# Substitutions in a minibinder against a Vitrella HIT domain protein

The binder covered a largely nonpolar surface, made of a short helix and nearby loops, on the HIT domain-containing protein of Vitrella brassicaformis. All structures and binding outcomes here were computed predictions, not measurements.

Target sequence: MAYDQENIFKKIIEGAVPCFKIFETDHCIAILDAFPMVRGHSLLIPKAEVVTLMDLQPDTAANVLKELPRLCKAVMAATNADGVNVFQNNLPSAGQVVMHAHFHVVPRFTGDNLMRFPGSAKTMIDQQEGGAVLAQIQAKMDDQTQEGGTGET

Starting minibinder, 88 residues: MDAAEIFAEEAHELMERYKDDERIVIRFLARDPNYAVFIRYRDSPDPMYVLYLDPDDKLRIVSVGDDDELREIADELADKFKERSARQ

Modelled complex:
Amino acid sequence: MAYDQENIFKKIIEGAVPCFKIFETDHCIAILDAFPMVRGHSLLIPKAEVVTLMDLQPDTAANVLKELPRLCKAVMAATNADGVNVFQNNLPSAGQVVMHAHFHVVPRFTGDNLMRFPGSAKTMIDQQEGGAVLAQIQAKMDDQTQEGGTGET
Amino acid sequence: MDAAEIFAEEAHELMERYKDDERIVIRFLARDPNYAVFIRYRDSPDPMYVLYLDPDDKLRIVSVGDDDELREIADELADKFKERSARQ
């Protein structure tokens, strides 16, 4: 999917649209969500012009994601949260709305029922099906035989 | 009256009009020197329209998704801003 320069997160990164900025690095910006699910709901937004996580170069991804631990600690401490979710949605079928990659940091409280997934399977995966799925995924991993990371060897 | 004051006044008038609306939410955010209006449905993150002033005091609109009703509200705000700014 082509990246659209006119999306709201790009305008926030450029400084045209106001936000509640938590911090900024060369690679990302952390802000409050303007329409929070709960008080303290924050976003970590790569400055790289990519729609999905899969479009991030490995080194860029590392430089963005290394900021998550300290953001999560600060959000939990500031809200007295009992836990925190970190999630990132890729493409509309997974709930992505703004087509600029961003990570949600959502403080959680015992009993809040804020985010629930469909029930997990109550039985173990079938062994034959598991083997088939594993092989299919591993084949796609092998097709990508590229070293990600920080530079040349 | 400068562009930011005109924009803020029109934004607050629009927010007042929709303050009791059960479907549509309008929010104004001012963090000097930047101002924006967010227009969306209360129950969904999209569609959404955001109006802001660029550094040249021109009103811009960005959107997530597409919706005739929300677009009309955004266009009304933009038209009122243009009318008042033209009188300066």

The binder's four-stranded sheet lay across target I8 and K11 in the helix, the G15–F20 loop and F35, while binder loops reached target V97. Each variant was built on the reference, the best design up to that point, and compared with it.

## R31Y and D46N

Under the R31Y/D46N variant, predicted interaction with the target was strongly disfavoured. Binder R31, on the first strand, had rested against target P18 and F20 and hydrogen-bonded to the C19 backbone, while loop residue D46 had met target V97. No reliable complex emerged, so neither substitution could be singled out.

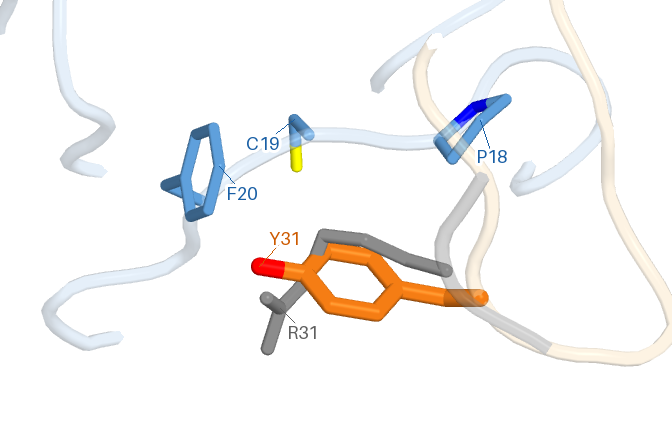
R31Y beside target P18, C19 and F20, with the old side chain gray, the new one orange and target residues blue. The close-ups each come from a single predicted structure, whose polar contacts are dashed; the description keeps to bonds found in a majority of the models.

## R31Y and R40F

R31Y with R40F likely disfavoured complex formation by a wide margin. Binder R40, on the second strand, had touched target F35, and its aromatic replacement could not be assessed because the binding mode was uncertain. The recurrence of R31Y cast suspicion on tyrosine without isolating it.

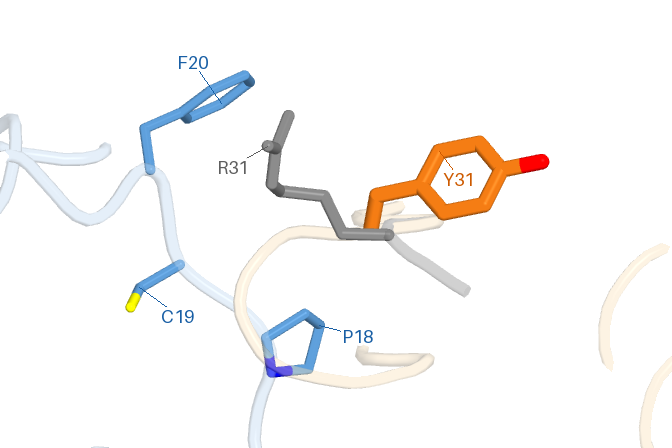
R31Y, laid onto the earlier design's pose, near target P18, C19 and F20.

## L29E and A36V

The L29E/A36V variant was set against the reference, and its predicted binding was far inferior. Binder L29 had covered target P18 and F20, with neighbouring A36 also against P18. No dependable pose remained. Glutamate may have brought charge into a nonpolar patch, or valine may have crowded it.

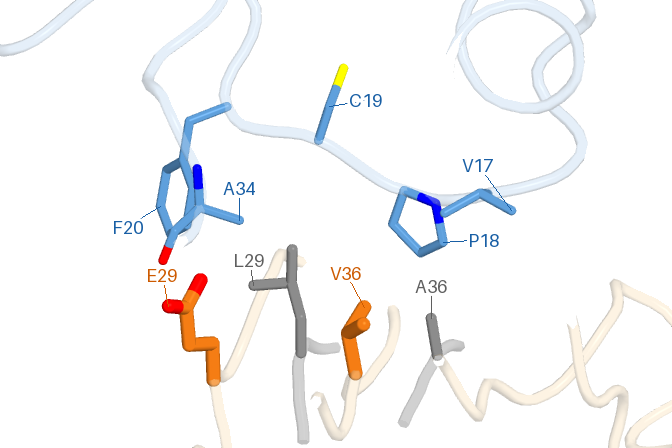
L29E and A36V near target V17, P18, C19, F20 and A34.

## M48D and V50F

Together, M48D and V50F sharply lowered predicted affinity. On the third strand, binder M48 had met target F35, and V50 had met target I8. The variant could not be placed reliably, perhaps because of a carboxylate beside an aromatic ring or excess bulk against the helix.

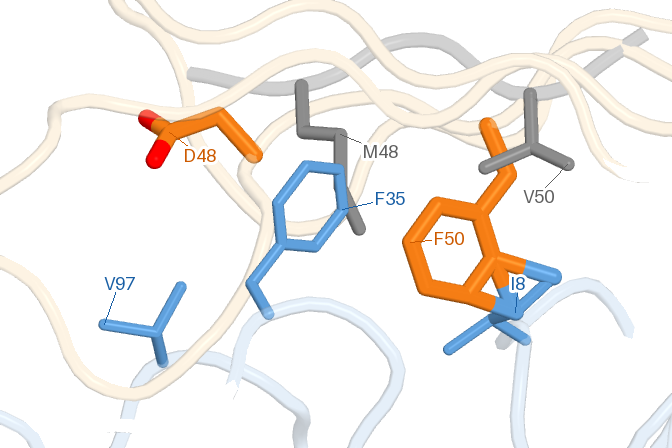
M48D and V50F near target I8, F35 and V97.

## R40K and R60K

Grafting R40K and R60K onto the reference improved its predicted grip. Binder K40 kept the contact with target F35, fourth-strand position 60 made no lasting contact before or after, and binder V62 gained target N7. These contacts did not clearly explain the gain. Both lysines were carried forward.

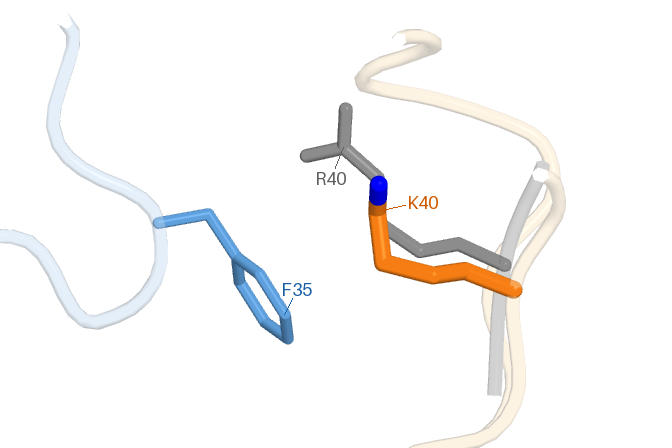
R40K beside target F35.

## K40V and D46M

Under K40V and D46M, modelled interaction was heavily disfavoured. The original binder residues had touched target F35 and V97, respectively, and their replacements yielded no trustworthy pose. Added hydrophobicity apparently did not suffice, even opposite nonpolar partners.

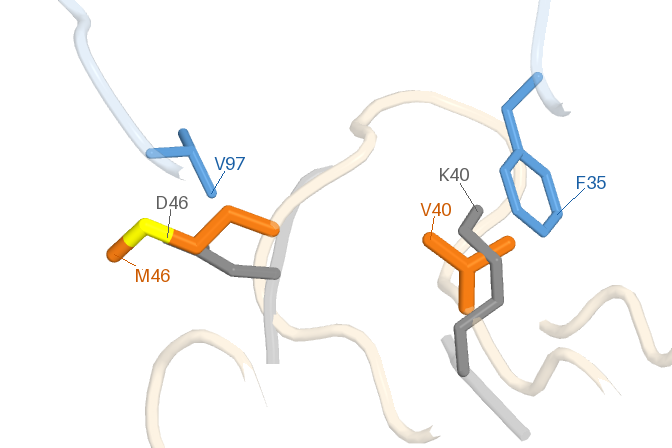
K40V and D46M near target F35 and V97.

## N34H and L53K

N34H with L53K likely disfavoured complex formation. On the second strand, binder H34 retained asparagine's hydrogen bond to the target G15 backbone and its P18 contact, and added packing against G15. Binder position 53 only grazed target A16 in either form. The contacts left the decline unexplained.

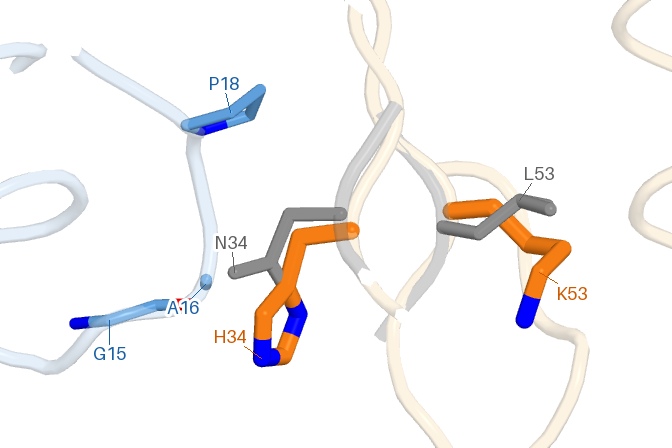
N34H and L53K near target G15, A16 and P18.

## F38W

Set against the reference, F38W was inferior in predicted binding. On the second strand, tryptophan kept phenylalanine's contact with target F35 and also reached target I8 and A34. However, binder R31 lost target F20, and binder M48 lost F35. The larger ring probably unsettled the surrounding fit.

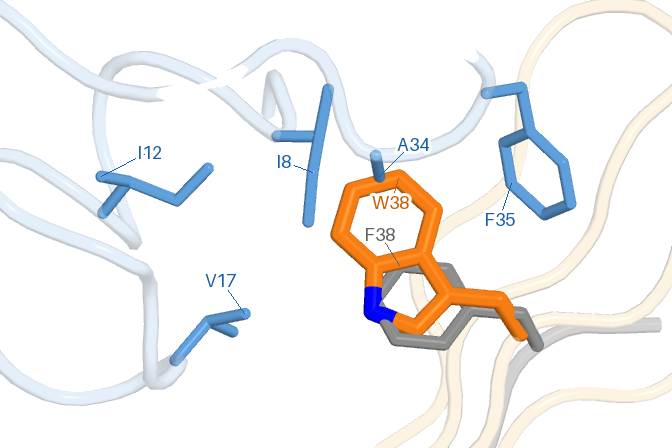
F38W among target I8, I12, V17, A34 and F35.

## N34Q

N34Q kept predicted affinity about the same. The longer amide preserved the hydrogen bond to target G15 and the P18 contact, and added packing against G15 and V17. This brought no clear benefit, and the reference kept N34.

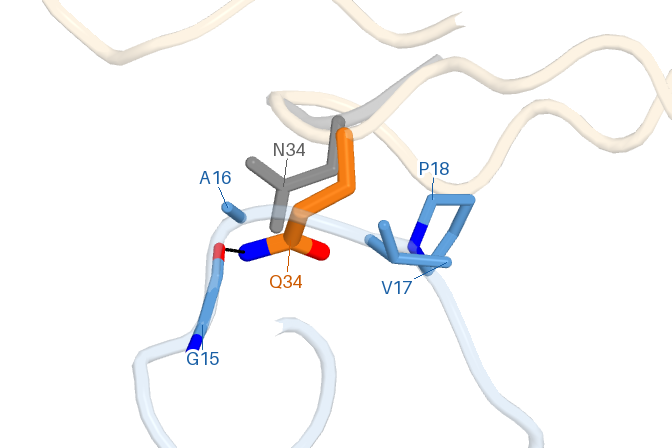
N34Q beside target G15, A16, V17 and P18.

## V62I

Grafting V62I onto the reference tightened its modelled grip. On the fourth strand, valine had touched target N7 and I8, and isoleucine extended to K11, plausibly filling space along the helix with its extra carbon. Binder N34 gained target A16, and binder P47 replaced M48 against target F35. I62 joined the reference.

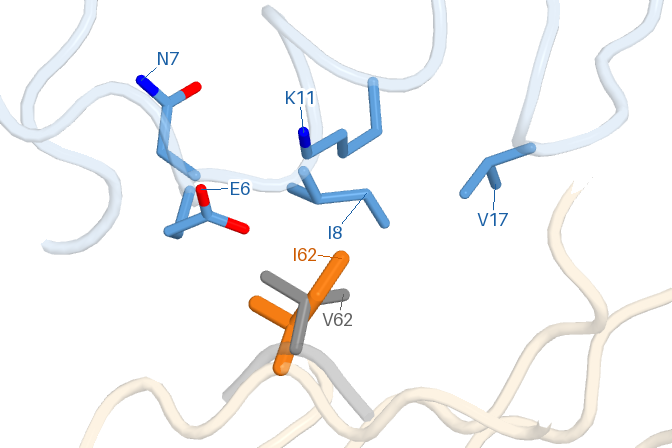
V62I beside target E6, N7, I8, K11 and V17.

## Y52M and I62Q

Under the Y52M/I62Q variant, computed interaction was strongly disfavoured. Third-strand binder Y52 had spanned target K11, A16 and V17, while I62 lay along N7, I8 and K11. No credible pose survived. Removing the ring and adding a polar amide may together have undermined this nonpolar packing.

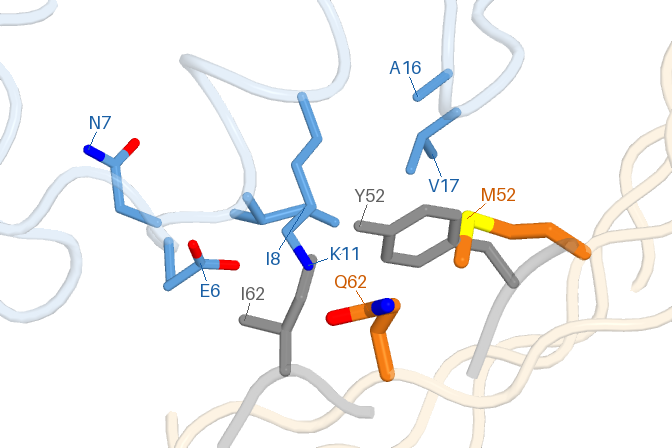
Y52M and I62Q near target N7, I8, K11, A16 and V17.

## R31G and D46T

R31G with D46T likely disfavoured complex formation. Binder G31 merely brushed target P18, losing F20 and the C19 hydrogen bond, whereas T46 still met target V97. Binder N34 lost P18, and M48 took over from P47 at target F35. Removing arginine seemed the likelier cause, although it was not isolated.

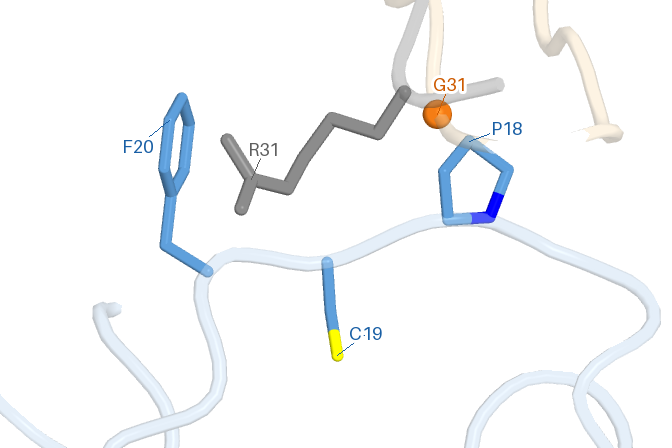
R31G beside target P18, C19 and F20.

## P45N and G65Q

The P45N/G65Q variant was superior to the reference in predicted binding. Both positions lay in binder loops. N45, like the proline, only skimmed target F35, but Q65 reached target V97, where glycine had made no stable contact. That packing may have helped, though the substitutions were never separated. Both were retained.

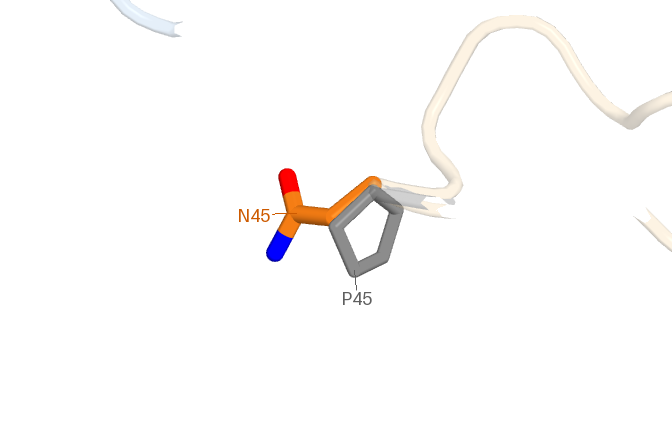
P45N, with no target residue close enough to be drawn.

## N34K and K58E

N34K and K58E left predicted affinity essentially unchanged. Binder K34 kept target P18 but lost A16 and the G15 hydrogen bond, suggesting that this bond was dispensable. Fourth-strand position 58 stayed off the interface with either charge. Neither substitution was kept.

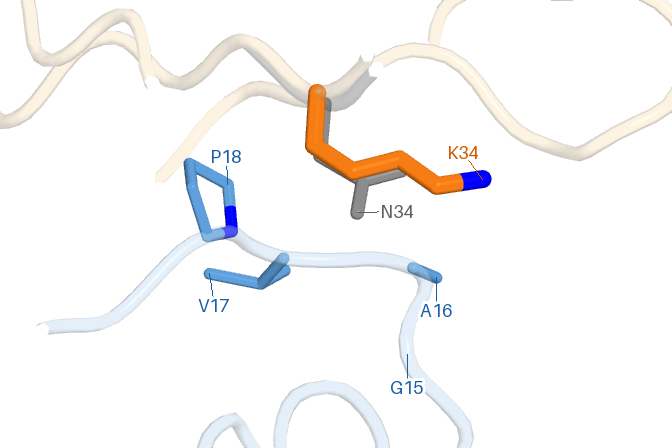
N34K beside target G15, A16, V17 and P18.

## R31D

Grafting R31D onto the reference loosened its predicted grip. Aspartate made only glancing contact with target P18 and C19, giving up F20 and the backbone hydrogen bond. This lone substitution suggested that arginine's flexible reach and hydrogen-bond donors mattered, a combination that tyrosine and glycine also lacked.

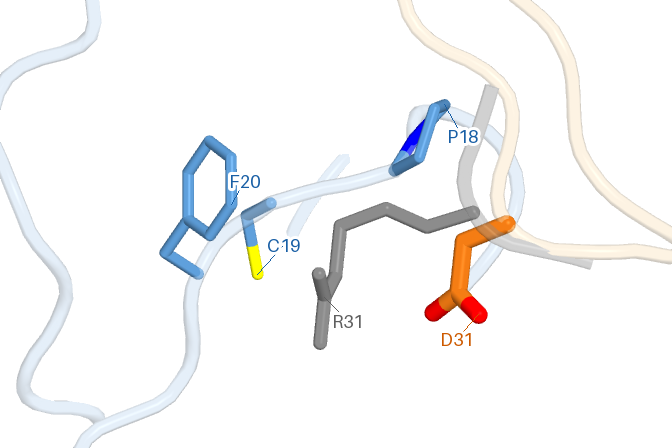
R31D beside target P18, C19 and F20.

## The final design

The best design carried R40K, P45N, R60K, V62I and G65Q. Its interface was modelled with confidence, and its predicted binding was far better than that of the start.

Final sequence: MDAAEIFAEEAHELMERYKDDERIVIRFLARDPNYAVFIKYRDSNDPMYVLYLDPDDKLKIISVQDDDELREIADELADKFKERSARQ

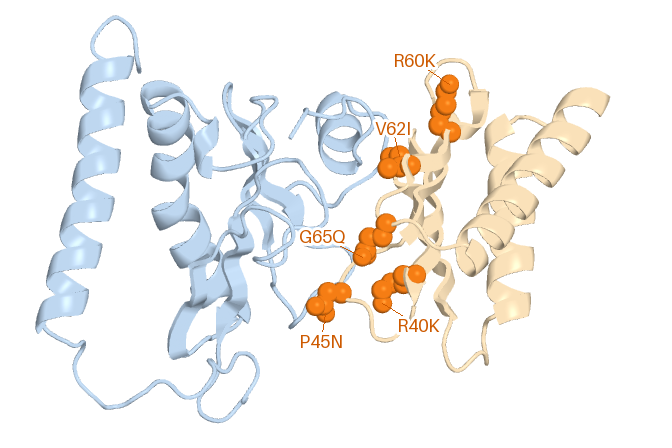
The final complex, with the target pale blue, the binder pale orange and side chains that differ from the start as orange spheres.

## What this target wanted from a binder

The predictions favoured closely fitted nonpolar packing along the target's helix and following loop: binder V50 and I62 against I8, Y52 across K11, A16 and V17, and L29 with the small A36 over P18. Arginine was preferred at binder position 31, where it both covered P18 and F20 and bonded to the C19 backbone.

At target F35, the favoured arrangement used binder F38, K40 and P47, while binder D46 and Q65 met target V97. Binder position 34 tolerated glutamine and, alongside K58E, lysine.

The predictions argued against replacing R31 or enlarging F38 to tryptophan. From paired substitutions only, they also discouraged acids at binder positions 29 and 48, extra bulk at 36 and 50, hydrophobic replacements at 40 and 46, and losing Y52 while making position 62 polar. Additional contacts alone did not guarantee better predicted binding.